# Designing a nanobody against a virulence factor domain-containing protein

The target is a virulence factor domain-containing protein from Actinomycetota.

Target sequence: MVTIFWRDIPAQVRADTADGDTERLLLEPRFQHAIDRAATVAGLTDTHSYVAQWRRESAGIDGEPAAAAHARAAELDRAYPRDRLEALVANGGLEPPSPEPRSEEEQTHP

Starting nanobody, numbered sequentially along the chain: QVQLVETGGGLVQPGGSLRLSCAASGFSIEFDIMGWARQVPGKGLEWVSRIGIADFTFYQDSVKGRFTISRDNAKSTVYLQMNSLKPEDTAVYYCAKLWAEGGEAEVLWGQGTQVTVSS

In silico complex, binder last:
């Protein structure tokens, strides 16, 4: 099973079946809206920079692929309430606080 | 099986308008980022515009305010409305699918459609 992220914001879940089918599930629209806002905050809106931020996380599947995809989407919906998504947007799609900024005391946000 | 087919190119005078269409077959565009790029004679390929899953749009500076990207997911079609065309907009325009299956950016290109802006 694969969860598709733009930086640290989830967007989509996929589960491949044994028969070569793929179950795809878009998360709620608020996730894609957060991604697009975060890209603007981060200055990553040109096409090349934007597409470079996509990543995936793989995990095993217990049970039916379609059911696992829906369960993961529901888990993500609960794990990312409005306040968490707004914090991600404000930090350019990265989980705040940053672990080790090199010039943290003088850092300004754009 | 999976393909993009562009239409709507042609010859137009400066200040004129064209509407490009991109018909997708073999996949649903609602899961993908769609875009337009152009091959200007004697130059490399450059990105013109893209439209994201939630209809967020991007335009290169030289076309901003003149070009509008849109899509109709029910028709599996992407559009580029081009207004106030200039001779420097002369290029082959390609439709593109930008969503990376397997976590990498992979671009599916259409065949291209010629746009010529000339007096």
């Amino acid at each position: 099973m694969v969860t598709i992220f733009w930086r640290d914001i989830p967007a989509q879940v996929r589960a491949d079946t044994a028969d070569g089918d793929t179950e795809r599930l878009l998360l709620e629209p608020r996730f894609q809206h957060a991604i697009d806002r975060a890209a603007t905050v981060a200055g990553l809106t040109d096409t090349h920079s934007y597409v470079a931020q996509w990543r995936r996380e793989s995990a095993g599947i217990d049970g039916e692929p379609a059911a696992a995809a829906h369960a993961r989407a529901a888990e993500l919906d609960r794990a990312y309430p409005r306040d968490r998504l707004e914090a991600l947007v404000a930090n350019g799609g990265l989980e705040p606080p940053s672990p080790e900024p090199r010039s943290e005391e003088e850092q300004t946000h754009p | 099986q999976v393909q993009l087919v562009e239409t709507g190119g042609g010859l137009v005078q400066p200040g004129g308008s064209l509407r490009l269409s991109c018909a997708a077959s073999g996949f649903s565009i609602e899961f993908d980022i769609m875009g337009w790029a152009r091959q200007v004679p004697g130059k490399g390929l450059e990105w013109v515009s893209r439209i994201g899953i939630a209809d967020f749009t991007f335009y290169q500076d030289s076309v901003k305010g003149r070009f509008t990207i849109s899509r109709d997911n029910a028709k599996s079609t992407v559009y580029l409305q081009m207004n106030s065309l200039k001779p420097e907009d002369t290029a082959v325009y390609y439709c593109a699918k930008l969503w990376a299956e397997g976590g990498e950016a992979e671009v599916l290109w259409g065949q291209g459609t010629q746009v010529t802006v000339s007096s």

All structures and binding outcomes described here come from computational prediction, not from measurement.

## F56H

What happens when Phe56, in the binder's CDR2 loop, becomes histidine?

Result: F56H is predicted to be neutral, so the starting nanobody remains the parent, the design on which new swaps are made. Phe56 rests against target Asp36, and histidine keeps that contact while adding a hydrogen bond. Elsewhere, binder Phe31 gains a backbone hydrogen bond to target Gln12, and binder Ala105 loses touch with target Val51. Either ring seems acceptable here.

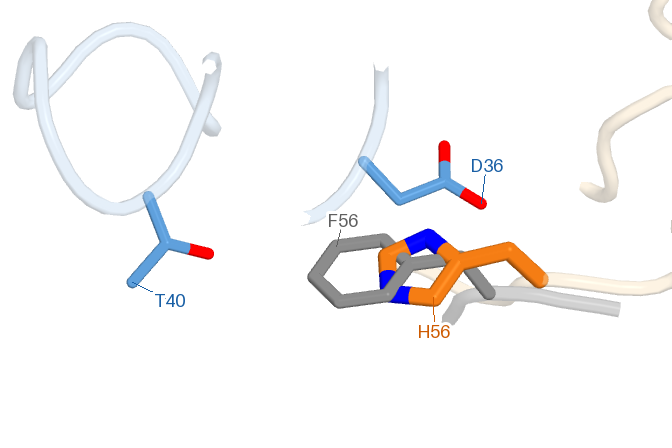
F56H beside target Asp36 and Thr40, with the old side chain in gray, the new one in orange and target residues in blue. In every panel, a dashed line is a polar contact in that particular model; the text goes by what most predictions agree on, which may be fewer bonds.

## W99Y/G102E

How does CDR3 respond to tyrosine at 99 together with glutamate at 102?

Result: W99Y/G102E ranks about level with the parent and is set aside. Binder Trp99 only grazes target Trp54, and tyrosine makes no lasting contact. Binder Gly102 has a backbone hydrogen bond to target Arg56, whereas glutamate simply lies against that arginine, with no salt bridge despite their opposite charges.

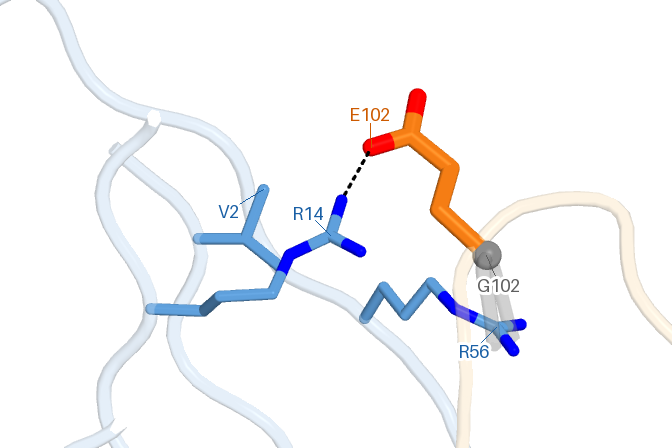
G102E with target Val2, Arg14 and Arg56.

## A105Y

Does a much larger side chain at CDR3 position 105 make a difference?

Result: A105Y leaves the ranking essentially unchanged, and the parent keeps alanine. Both side chains sit against target Val51. The ring finds no additional partner, which may be why its bulk brings no advantage.

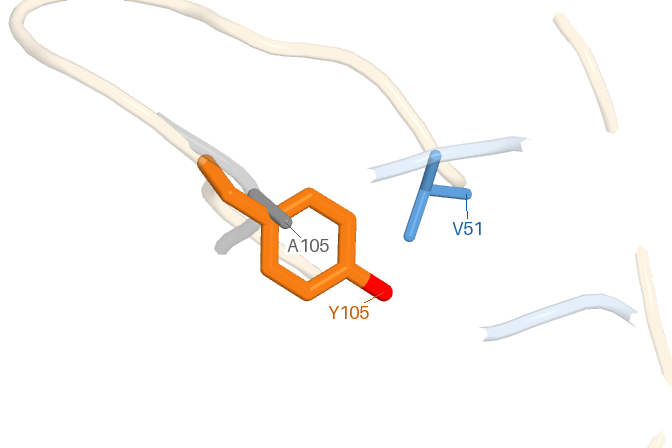
A105Y next to target Val51.

## R50Q

What follows from replacing Arg50 in CDR2 with glutamine?

Result: R50Q is predicted to be deleterious and is dropped. On the target, the arginine hydrogen-bonds to Thr47 and the backbone of Thr45, and lies against Tyr50. The glutamine design cannot be placed reliably, so its contacts are unknown. A shorter, uncharged side chain plausibly cannot span the same partners.

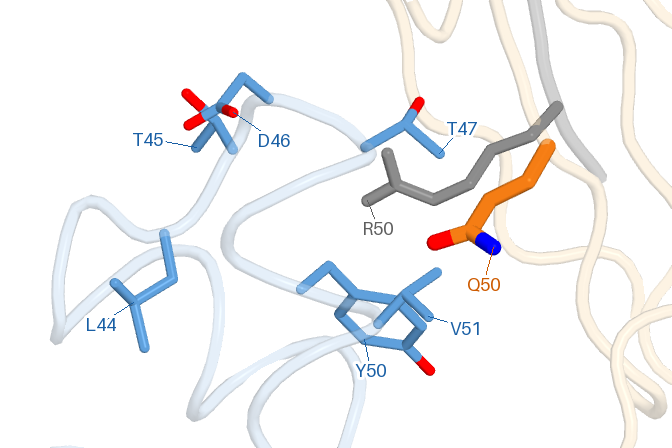
R50Q among target residues including Thr45, Thr47 and Tyr50.

## G52A

What does adding a methyl group at Gly52 in CDR2 do?

Result: G52A ranks much like the parent and is not kept. Glycine has no consistent target contact, while alanine brushes target Gln32, Asp36 and Tyr50. Binder Phe31 also picks up a backbone hydrogen bond to target Gln12. There appears to be room for a methyl group, but little for it to grip.

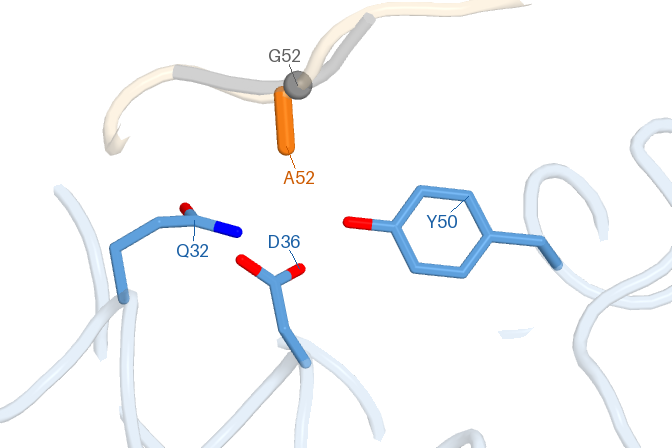
G52A with target Gln32, Asp36 and Tyr50.

## F58H

How does histidine compare with phenylalanine at CDR2 position 58?

Result: F58H ranks higher, and this design becomes the parent. Phe58 leans on target Thr45 and Asp46. Histidine gives up the Asp46 contact but stays against Thr45 and hydrogen-bonds to its backbone. A ring with nitrogen atoms probably suits this polar target loop because it can engage a backbone group that phenylalanine only covers.

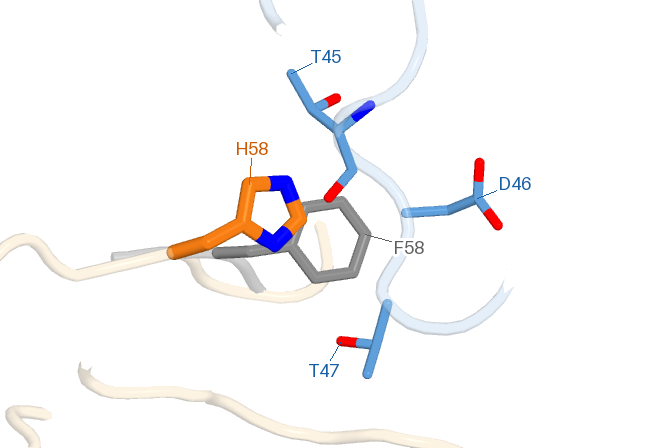
F58H beside target Thr45, Asp46 and Thr47.

## I33L

Does it matter whether CDR1 position 33 holds isoleucine or leucine?

Result: I33L is predicted to be neutral, so isoleucine stays. The side chain's contact moves from target Trp54 to target Tyr50, trading one aromatic neighbor for another. Binder Asp32 and Glu101 also gain salt bridges with target Arg24, yet these extra charge pairs do not lift the design.

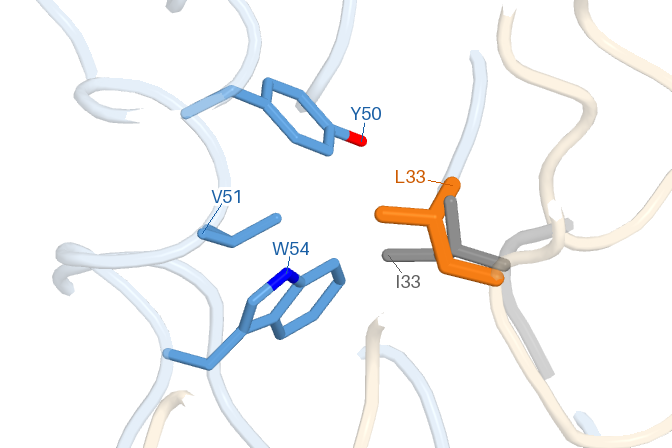
I33L with target Tyr50, Val51 and Trp54.

## A54Y

What happens when the small Ala54 of CDR2 becomes tyrosine?

Result: A54Y makes a far better predicted binder and joins F58H in the parent. Alanine touches only target Gln32. Tyrosine retains that contact, extends to target Leu26 and Pro29, and hydrogen-bonds to the backbone of target Leu27. The likely explanation is that tyrosine fits both sides of this site's chemistry, offering a broad ring to nonpolar side chains and a hydroxyl to the loop backbone.

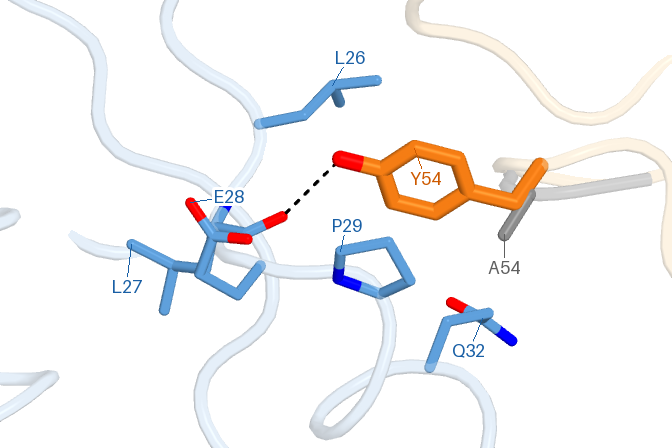
A54Y with target Leu26, Leu27, Glu28, Pro29 and Gln32.

## F31Q

How does the design fare with polar glutamine in place of Phe31 in CDR1?

Result: F31Q ranks far lower and is discarded. Phe31 lies across the target strand residues Gln12, Arg24 and Leu26, with a backbone hydrogen bond to Gln12. Glutamine has only a backbone hydrogen bond to Arg24. Losing the ring's packing is the probable cost, and a new contact between binder Trp47 and target His48 does not make up for it.

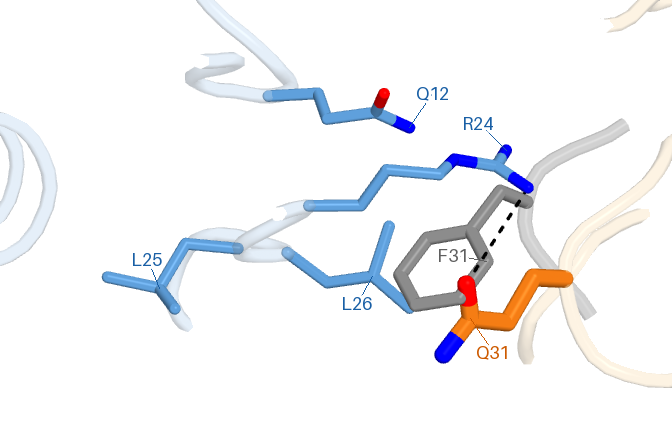
F31Q with target Gln12, Arg24, Leu25 and Leu26.

## F56D

What is the effect of aspartate at CDR2 position 56?

Result: F56D is predicted to be strongly deleterious, and the parent stands. Phe56 now lies along a target helix, touching Gln32, His33 and Asp36. No trustworthy binding arrangement emerges with aspartate. Since histidine was tolerated earlier, the trouble may be the missing ring, a negative charge near target Asp36, or both.

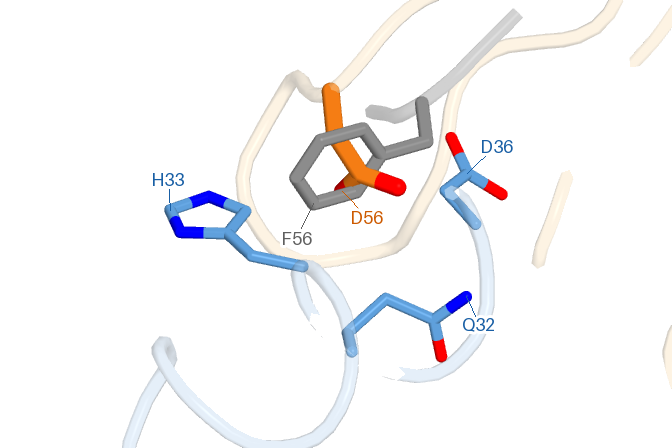
F56D beside target Gln32, His33 and Asp36.

## L98V

What comes of shortening Leu98 in CDR3 to valine?

Result: L98V ranks better and is carried forward with A54Y and F58H. Leucine and valine both pack against target Val51, so the contacts do not explain the gain. The compact, beta-branched valine might fit more easily or help shape the base of the loop.

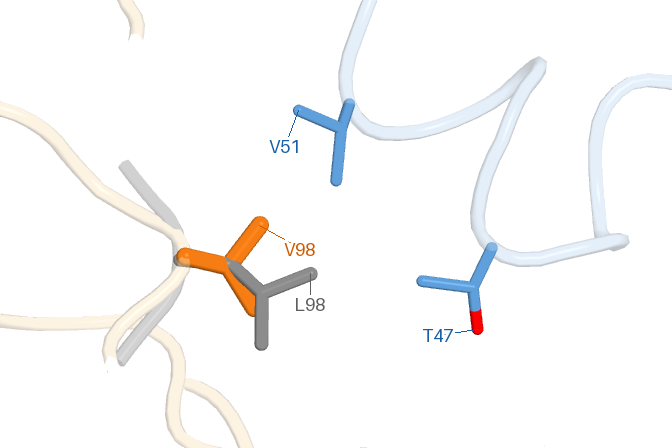
L98V with target Thr47 and Val51.

## F31L

How does leucine, nonpolar but without a ring, perform at binder position 31?

Result: F31L gives a much poorer predicted binder, so phenylalanine stays. Leucine still touches target Arg24 and Leu26 and keeps the backbone hydrogen bond to target Gln12, but no longer packs against that glutamine. The design falls even though binder Asp32 gains a salt bridge with target Arg24 and binder Tyr54 gains contact with target Gln32. Taken with F31Q, this suggests that the site needs a broad, flat side chain and that hydrophobicity alone is insufficient.

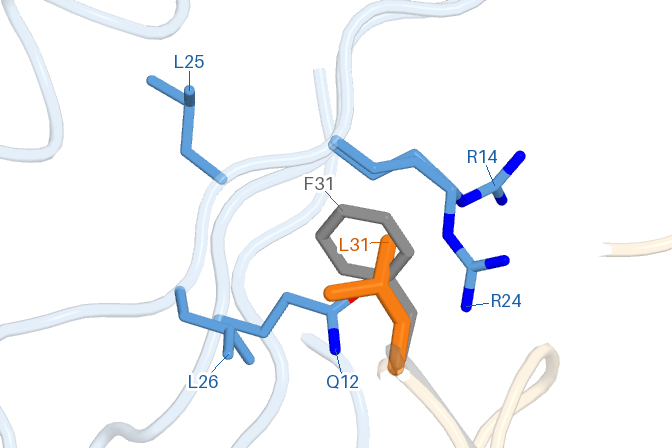
F31L among target residues including Gln12, Arg24 and Leu26.

## R50N

What does asparagine do in place of binder Arg50?

Result: R50N ranks far worse and is not adopted. In the parent, arginine hydrogen-bonds to target Thr47 and the Thr45 backbone while resting against target Thr47 and Tyr50. The asparagine design's position on the target is too uncertain to interpret. With both amides ranking below arginine, its reach and charged, hydrogen-bonding tip appear important.

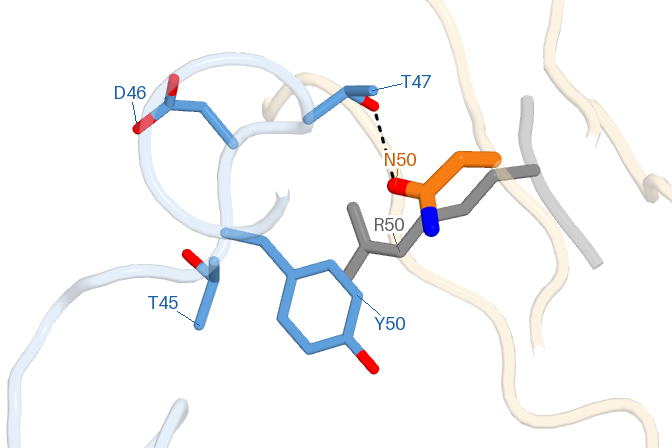
R50N with target Thr45, Asp46, Thr47 and Tyr50.

## F31Y

What changes when the ring of binder Phe31 carries a hydroxyl?

Result: F31Y is predicted to be neutral, and the parent retains phenylalanine. Tyrosine preserves the packing against target Gln12, Arg24 and Leu26 and the backbone hydrogen bond to Gln12, adding another to target Arg14. This supports the inference that the aromatic ring is what glutamine and leucine lack.

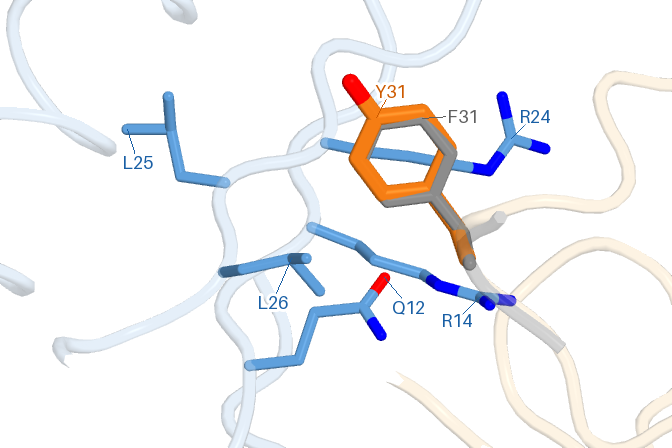
F31Y among target residues including Gln12, Arg14, Arg24 and Leu26.

## A100L/E101D

How do a larger side chain at 100 and a shorter acid at 101 act together in CDR3?

Result: A100L/E101D is predicted to be beneficial, and both swaps enter the parent. Binder Ala100 only skims target Arg56, whereas leucine settles against target Ile4 and Trp54. Binder Glu101 has faint contact with target Arg14 and Arg56, whereas aspartate packs against Arg14, forms a salt bridge with it and makes a backbone hydrogen bond to Arg56. Nonpolar packing and charge pairing could both contribute, but neither swap is tested alone.

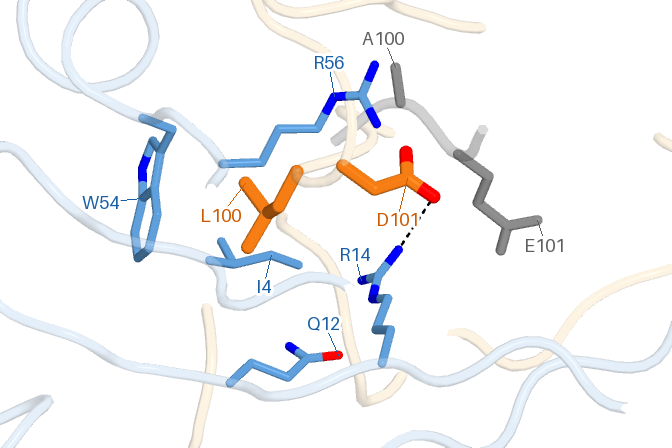
A100L/E101D, with the old binder laid onto the new pose, beside target Ile4, Gln12, Arg14, Trp54 and Arg56.

## H58Y/G103L

What happens with tyrosine at CDR2 position 58 and leucine at CDR3 position 103?

Result: H58Y/G103L ranks far lower, and neither swap is kept. Tyrosine touches target Thr45 and Asp46, as phenylalanine did, and lacks histidine's hydrogen bond to the Thr45 backbone. Binder Gly103 lightly touches target Trp54 and Arg56, while leucine grazes only Arg56. Elsewhere, binder Phe31, Tyr54 and Phe56 lose their packing against target Gln12, Glu28 and Gln32, respectively. This suggests a wider shift in fit, though the decline cannot be assigned to either swap.

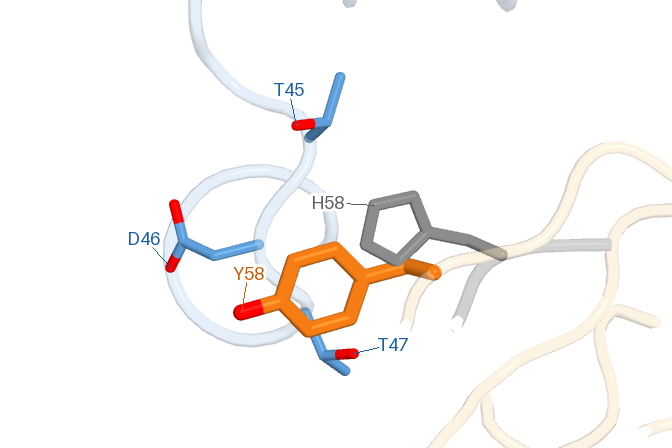
H58Y beside target Thr45, Asp46 and Thr47.

## A54Y/F58H/L98V/A100L/E101D

The design carrying these swaps is the best overall, and a far better predicted binder than the starting nanobody. Its interface is modelled with confidence.

Final sequence: QVQLVETGGGLVQPGGSLRLSCAASGFSIEFDIMGWARQVPGKGLEWVSRIGIYDFTHYQDSVKGRFTISRDNAKSTVYLQMNSLKPEDTAVYYCAKVWLDGGEAEVLWGQGTQVTVSS

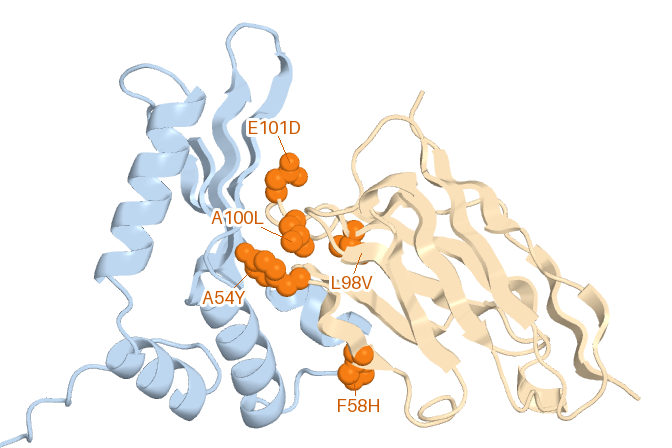
The whole final complex, with the target in pale blue, the binder in pale orange and side chains that differ from the start as orange spheres.

## What does this target want from a binder?

The predictions favor well-placed rings. Binder position 31 needs phenylalanine or tyrosine over target Gln12, Arg24 and Leu26. Binder Tyr54, the source of the largest predicted gain, covers target Leu26, Glu28 and Pro29 and bonds to the Leu27 backbone. Binder Phe56 lines the target helix at Gln32, His33 and Asp36, and histidine serves about as well in the starting design.

At the target loop around Thr45 and Thr47, the predictions favor hydrogen bonds from binder Arg50 and His58, with framework Trp47 packed alongside. In CDR3 they favor compact Val98 against target Val51, together with the pairing of nonpolar Leu100 on target Ile4 and Trp54 and acidic Asp101 at target Arg14.

The swaps to avoid, by these predictions, are those that remove the ring at binder position 31, put aspartate at 56, replace Arg50 with a shorter amide, or combine H58Y with G103L. Extra bulk at 52 or 105 brings no predicted benefit, and an added hydrogen bond or salt bridge does not by itself ensure a higher rank.